The target is a DUF551 domain-containing protein from Enterobacteriaceae. Its site comprises a short helix, the loops on either side and neighbouring strands, which form a largely hydrophobic surface with an acidic edge.

Target sequence: MNTWLTGFQTETHCTETDVYMLIEAENLALAEAGAMSMGRTWWPDVKEDSADHCRLYPERKVWFSSIVLLDDVENTVLRGLKFLDWWIVTGTPEWPVIRDRCDMDWQEYTQ

The starting design is a helical minibinder of 78 residues: SMTPREQRAQEILDAIDFFDAADSFEELAEAVRKLKENQPDSPVLQVFAAEAASQDSMEEKREMLENLRQIARRLLAQ

Predicted starting complex, target first:
Amino acid sequence: MNTWLTGFQTETHCTETDVYMLIEAENLALAEAGAMSMGRTWWPDVKEDSADHCRLYPERKVWFSSIVLLDDVENTVLRGLKFLDWWIVTGTPEWPVIRDRCDMDWQEYTQ
Amino acid sequence: SMTPREQRAQEILDAIDFFDAADSFEELAEAVRKLKENQPDSPVLQVFAAEAASQDSMEEKREMLENLRQIARRLLAQ
Repeated sequence: MNTWLTGFQTETHCTETDVYMLIEAENLALAEAGAMSMGRTWWPDVKEDSADHCRLYPERKVWFSSIVLLDDVENTVLRGLKFLDWWIVTGTPEWPVIRDRCDMDWQEYTQ
Repeated sequence: SMTPREQRAQEILDAIDFFDAADSFEELAEAVRKLKENQPDSPVLQVFAAEAASQDSMEEKREMLENLRQIARRLLAQ
């Protein structure tokens, strides 16, 4: 299992914010599929734009912007931060399963 | 000689000292801007700078820095 730092850019009412999350997965393809799925389902009541790995909203936007493989020091430090969410992606790139350390699905939090 | 692990931990401690020197929100914002310009490739420092910029109070900033400092010290002790 490898860990990536994934970055998302959110824009709400002309305010842009960087959001980072940890993703643990077997390989990059699975980690990217998970990150793209998270971007598409960030705000589940808004229609997906399939072209940009994000959802486009009248007054808010989210897009997956970066993914970086972490070394053991970076992983240890970032896992220790209380404010940083940590998701585990399993399944396949076509059907990623995204769960946190408490085995709660990403979809449970976004609905 | 310093291992890659120890070098990374020391870089984190140096960045903490840089942010801790800020005495106001204006100085903190400037410190975050400079860090992002000078060390953009570090995932840890990118997360740290983003979170420091979002803090509502200097006390919350200091708590975050202390947590990060403790993690870095554990890495150096190994």

All structures and binding outcomes here are predictions, with no experimental measurements behind them.

At the start, binder helix 1 meets target Asp71, Val73, Glu74 and Val77. Helix 3 covers target Leu5, Tyr20, Leu78 and Phe83, and helix 4 follows the target from Thr76 to Leu81. Each variant makes swaps in the baseline, the best binder so far.

The first variant changes Ile12 to Glu, Gln46 to Leu and Glu51 to Leu. Ile12 rests on target Val77, Gln46 grazes target Tyr20, and Glu51 lies against target Phe83. It comes out behind in the prediction, without a reliable bound structure. A charge beside hydrophobic Val77 is a plausible cause, though the other swaps may contribute.

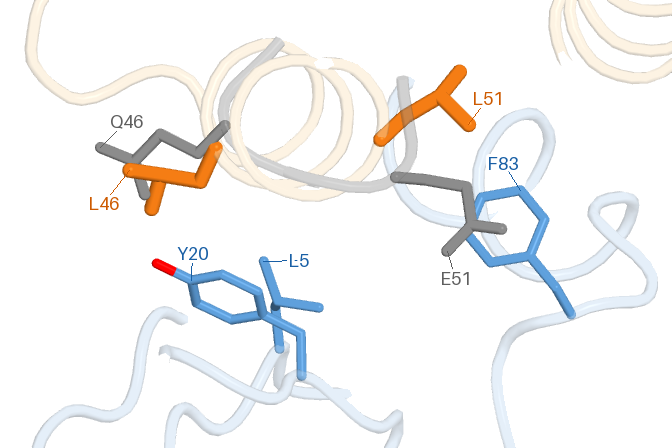
Gln46 to Leu and Glu51 to Leu near target Leu5, Tyr20 and Phe83, with old side chains gray, new ones orange and target residues blue. The close-ups each come from a single predicted structure, whose polar contacts are dashed; the description keeps to bonds found in a majority of the models.

Next come Arg8 to Lys, Arg33 to Glu and Pro43 to Met. Arg8 forms salt bridges with target Asp71 and Glu74 and touches Val73, Arg33 has no steady partner, and Pro43 meets target Leu70 and Glu74. Predicted binding is about level, so the baseline stays. Lys8 keeps Asp71 and Val73, while Met43 reaches target Leu5, Val68 and Glu74. New packing may offset the lost salt bridge.

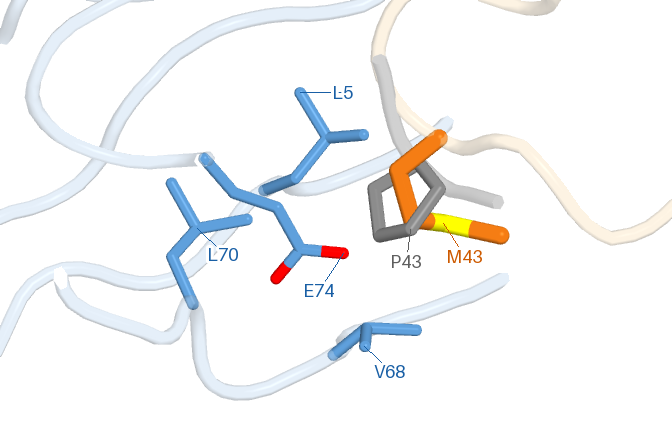
Pro43 to Met among target Leu5, Val68, Leu70 and Glu74.

Arg8 to Asp and Glu51 to Asp alter the partners of the target's acidic edge and Phe83, respectively. The result is a predicted loss, and the binder cannot be placed with confidence. Repulsion between Asp8 and target Asp71 and Glu74 is a likely reason.

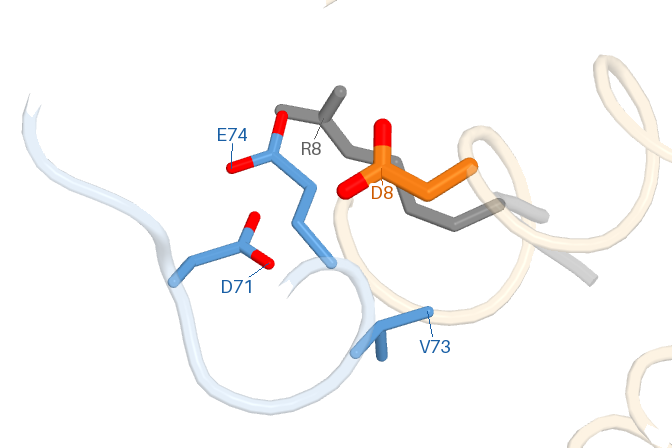
Arg8 to Asp beside target Asp71, Val73 and Glu74.

Another variant pairs Glu51 to Asp, at target Phe83, with Ala72 to Val, which replaces a residue lacking stable target contact. The modelled interface improves, and both swaps enter the baseline. Asp51 stays on Phe83 and Val72 brushes target Val77. Binder Arg5 gains a salt bridge to target Asp72, while binder Met64 and Ile71 reach target Leu81 and Thr76. Helix 4 may sit more snugly, but neither swap can be credited alone.

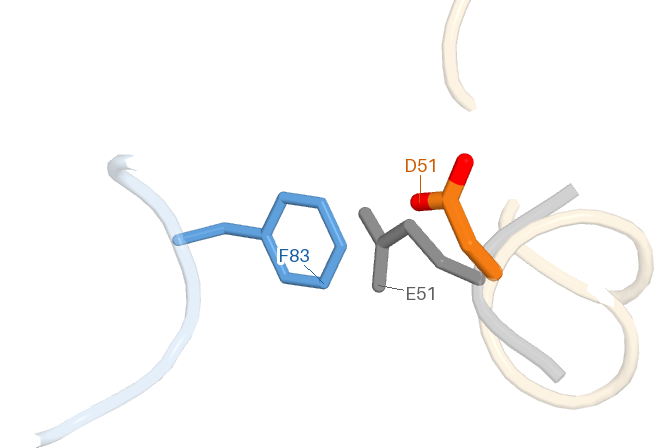
Glu51 to Asp beside target Phe83.

Asp20 to Glu, away from the contacts, now accompanies Pro43 to Met, where proline touches target Leu70 and Glu74. The pair is predicted to impair binding and is dropped. Glu20 finds no partner, and Met43 lies against target Leu5, Tyr20 and Val68. Its reach toward the strands may not repay the loss of proline's rigidity at the start of helix 3.

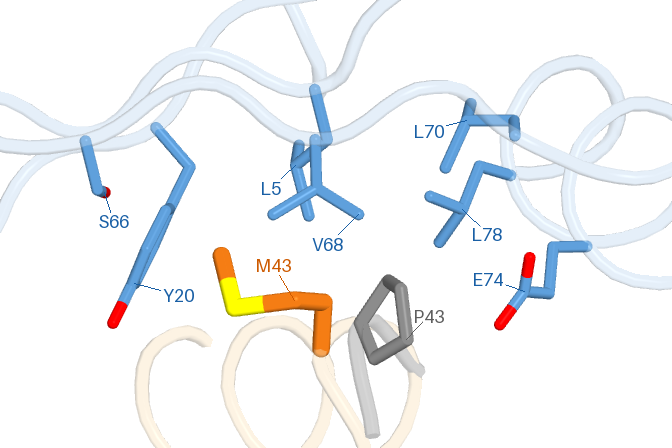
Pro43 to Met with surrounding target residues, including Leu5, Tyr20, Val68, Leu70 and Glu74.

Val44 to Leu, Val47 to Ala and Ala77 to Glu follow. Val44 nestles against target Glu74, Val77 and Leu78, and Val47 against target Leu5, Tyr20, Leu78, Phe83 and Leu84. Binder Ala77 has no regular contact. The predicted loss is large, and no dependable complex emerges. Leucine may crowd the target helix, although the simultaneous swaps obscure the cause.

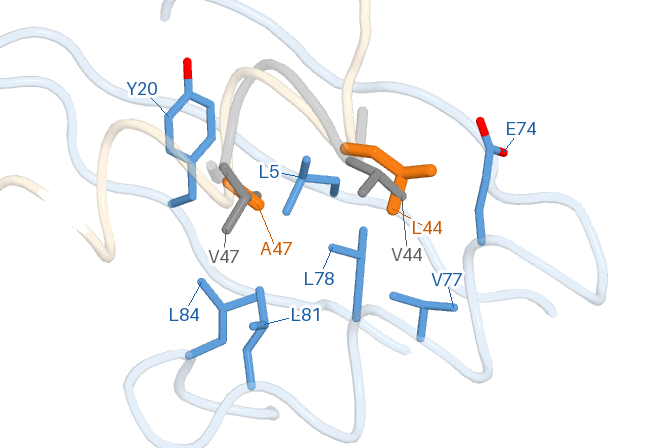
Val44 to Leu and Val47 to Ala near target Leu5, Tyr20, Val77 and Leu78.

With those valines still on the same target helix and hydrophobic patch, the size changes are reversed: Val44 to Ala and Val47 to Phe. This variant is far less likely to bind, by the model, and has no trustworthy placement. Alanine may leave a gap, or the phenyl ring may not fit.

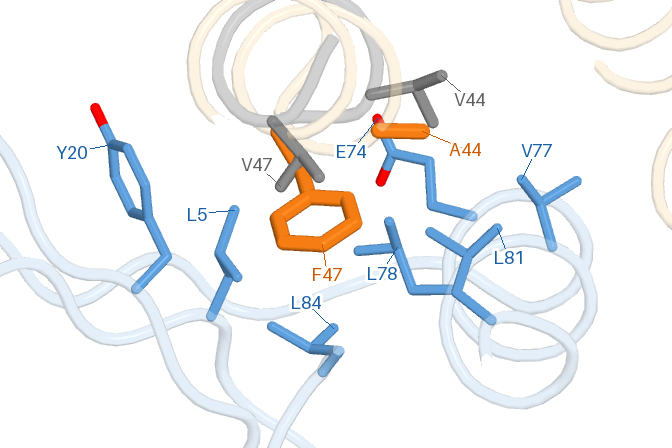
Val44 to Ala and Val47 to Phe near target Leu5, Tyr20, Val77 and Leu78.

Ser42 to Asp changes a loop residue with no steady target partner, while Asp51 to Glu restores the original side chain at target Phe83. This comes out ahead in the prediction and becomes the baseline. Asp42 makes no lasting contact, and Glu51 keeps Phe83. Binder Arg8 leans onto target Glu74 but releases Asp71, and binder Pro43 adds target Val68. Binder Val47 and Met64 lose target Tyr20 and Phe83, respectively. These trades do not clearly explain the gain; Asp42 might help by capping helix 3.

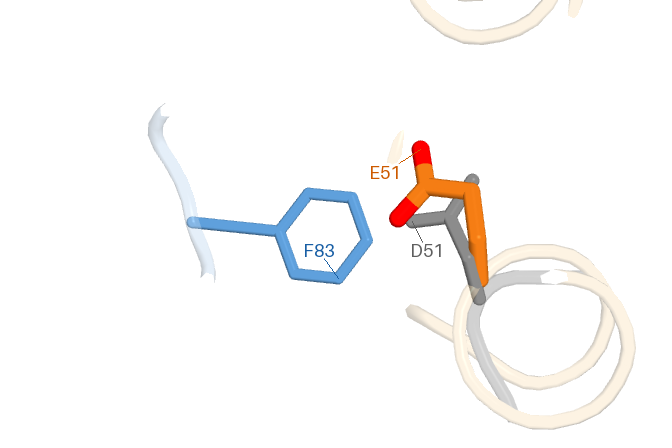
Asp51 to Glu beside target Phe83.

The next swaps are Ala50 to Gly, Ile71 to Arg and Leu75 to Lys. Ala50 touches target Tyr20, Ile71 target Thr76, and Leu75 target Val73 and Thr76. The prediction is essentially unchanged, and none is kept. Gly50 loses its contact, Arg71 hydrogen-bonds to the Thr76 backbone and meets target Gly80, and Lys75 adds target Asp72. This rim seems to tolerate long charged residues, whose carbon stems can still pack.

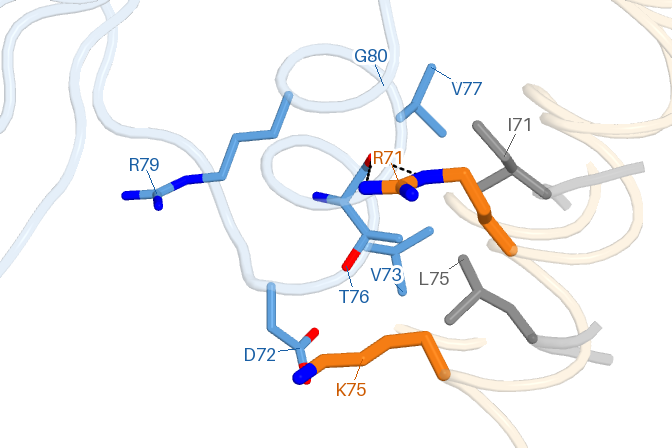
Ile71 to Arg and Leu75 to Lys along target Asp72, Val73, Thr76 and Gly80.

Arg8 to Met is combined with Asp41 to Leu. Arg8 now touches target Val73 and pairs with Glu74, while Asp41 only skims target Val68. The variant falls far behind in the prediction, leaving the binding geometry uncertain. Methionine cannot form the salt bridge, and leucine may also unsettle the binder's loop.

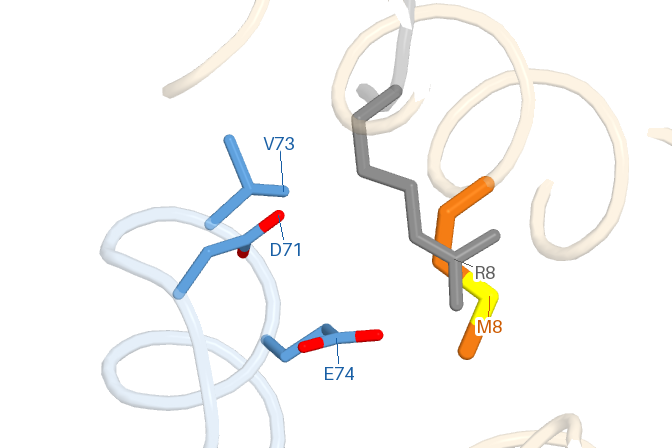
Arg8 to Met beside target Asp71, Val73 and Glu74.

In helix 3, Gln46 to Val comes with Val47 to Ser. Gln46 lies on target Tyr20, and Val47 on target Leu5, Leu78, Phe83 and Leu84. The modelled interface deteriorates sharply. The binder shifts, Ser47 contacts only Tyr20, and Val46 scarcely reaches that ring. A hydroxyl may be costly in these hydrophobic surroundings, and valine may suit both the helix and Tyr20 less than glutamine does.

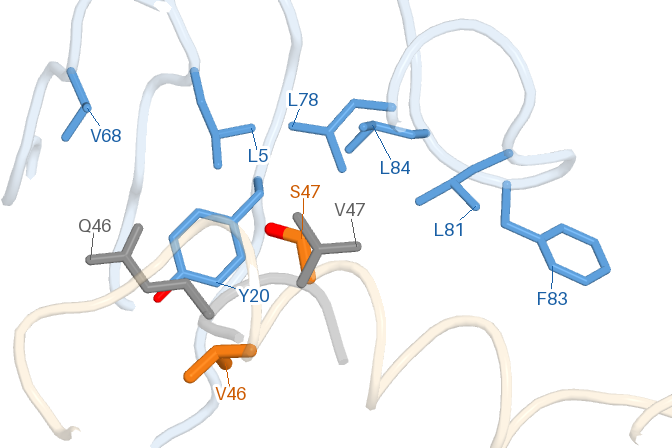
Gln46 to Val and Val47 to Ser near target Leu5, Tyr20, Leu78 and Phe83.

Ala31 to Arg, Val47 to Ala and Phe48 to Ile are tried together. Of the old residues, only Val47 steadily touches the target, at that same hydrophobic patch. A predicted gain follows, and all three carry forward. Arg31 stays clear, Ala47 meets target Tyr20, and Ile48 engages target Val77. Binder Glu51 adds target Leu81 and a hydrogen bond to the Lys82 backbone, while binder Pro43 leaves target Leu70 and Glu74. Alanine gives up the same contacts as serine, so they appear dispensable here, perhaps because Ile48 supplies other packing.

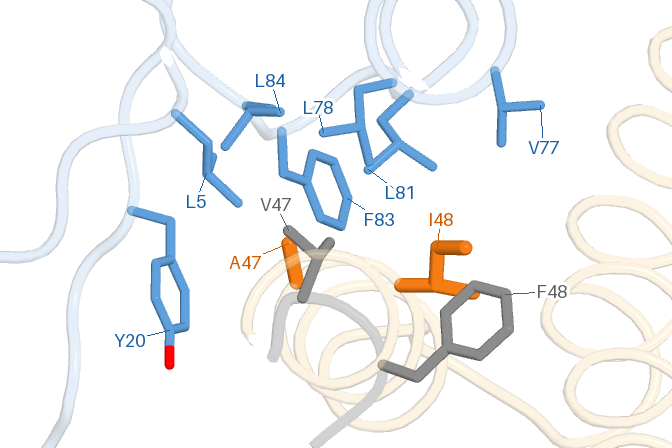
Val47 to Ala and Phe48 to Ile near target Tyr20, Val77, Leu78 and Phe83.

The following variant makes Glu51 to Arg and Leu68 to Tyr. Glu51 lies along target Leu81 to Phe83, hydrogen-bonding to the backbone of Lys82 and Phe83, and Leu68 covers target Val77, Gly80 and Leu81. By the model, binding becomes less likely. Tyr68 keeps its neighbours and bonds to the Leu81 backbone, but Arg51 loses glutamate's hydrogen bonds. The loop probably offers backbone NH groups, which suit a carboxylate better than arginine.

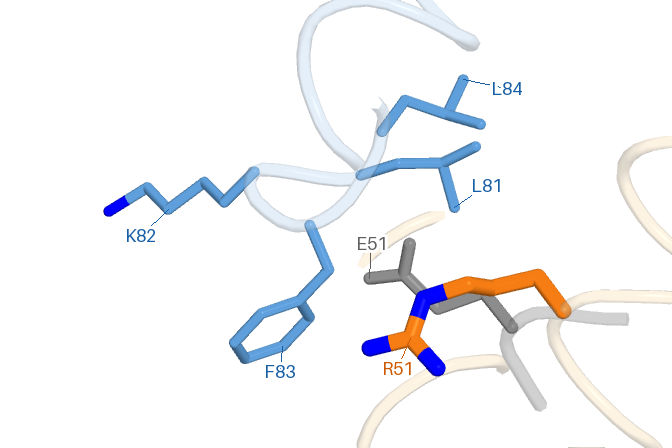
Glu51 to Arg beside target Leu81, Lys82, Phe83 and Leu84.

Arg8 to Leu and Val44 to Met both involve target Glu74: Arg8 pairs with its charge, and Val44 sits against it and target Leu78. The predicted loss is severe, with no convincing bound arrangement. The missing salt bridge, crowding by methionine, or both could be responsible.

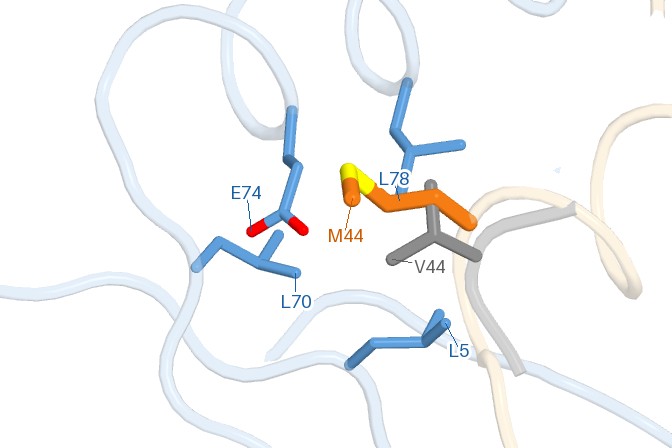
Val44 to Met, laid onto the baseline's pose, near target Leu5, Leu70, Glu74 and Leu78.

Ala50 to Asn is joined by Glu51 to Asp. Ala50 has no steady contact in this baseline, whereas Glu51 holds the target loop from Leu81 to Phe83. Together they are predicted to improve binding, and both are kept. Asn50 hydrogen-bonds to the backbone of target Asp18, and Asp51 preserves the loop contacts and backbone bonds. The added link to a strand may help, as may the shorter, less flexible acid.

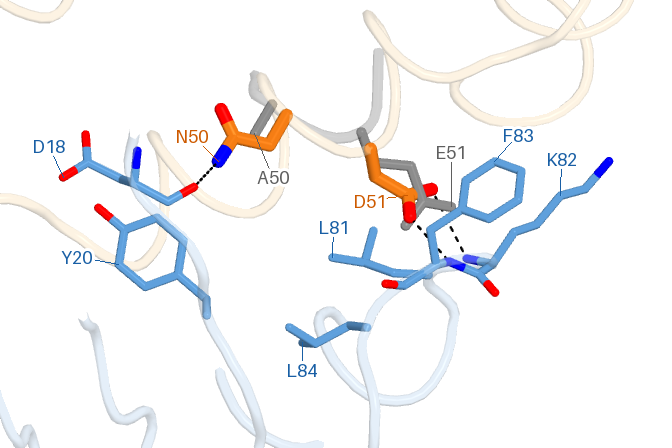
Ala50 to Asn and Glu51 to Asp near target Asp18, Tyr20, Lys82 and Phe83.

Ile12 to Asn is tested with Gln55 to Asp. Ile12 presses against target Glu74 and Val77, while Gln55 lightly touches target Lys82 and Phe83. The variant comes out far behind in the prediction, and its placement is unresolved. As with glutamate at position 12, a polar group probably covers Val77 poorly, though Asp55 may share the blame.

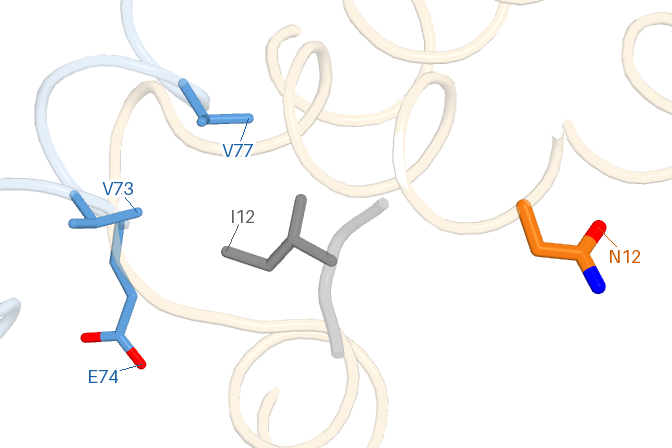
Ile12 to Asn, laid onto the baseline's pose, beside target Val73, Glu74 and Val77.

The best design, far ahead of the start in the prediction and with a confidently modelled interface, carries Ala31 to Arg, Ser42 to Asp, Val47 to Ala, Phe48 to Ile, Ala50 to Asn, Glu51 to Asp and Ala72 to Val.

Its sequence is: SMTPREQRAQEILDAIDFFDAADSFEELAERVRKLKENQPDDPVLQAIANDAASQDSMEEKREMLENLRQIVRRLLAQ

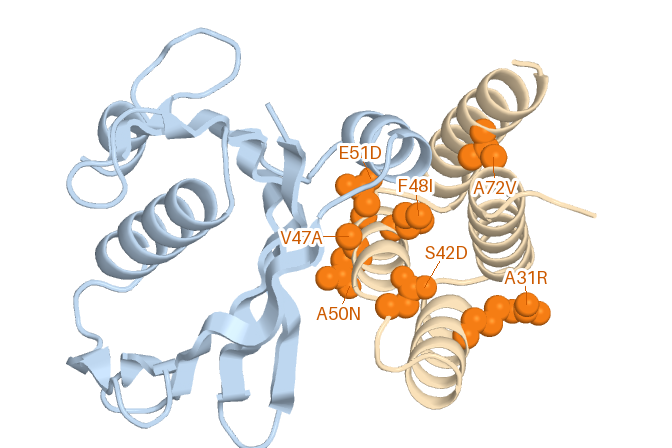
The final complex, with the target pale blue, the binder pale orange and side chains that differ from the start as orange spheres.

The predictions favor a binder that covers the target helix, especially Val77 and Leu78, with aliphatic side chains: Ile12, Val44, Ile48 and Leu68. Charges complement the edges, where binder Arg5, Arg8 and Lys36 pair with target Asp72, Glu74 and Asp18, respectively. Helix 3 does best with Gln46 and a small nonpolar residue at 47 against target Tyr20, Asn50 at the target Asp18 backbone, and an acid at 51 for the backbone of target Lys82 and Phe83. Binder positions 71 and 75 appear more permissive.

The predictions disfavor removing the positive charge at binder position 8, making 12 polar, resizing 44, placing serine or phenylalanine at 47, or putting arginine at 51, and methionine at 43 shows no advantage. Because every variant combines swaps, each of these preferences remains an inference.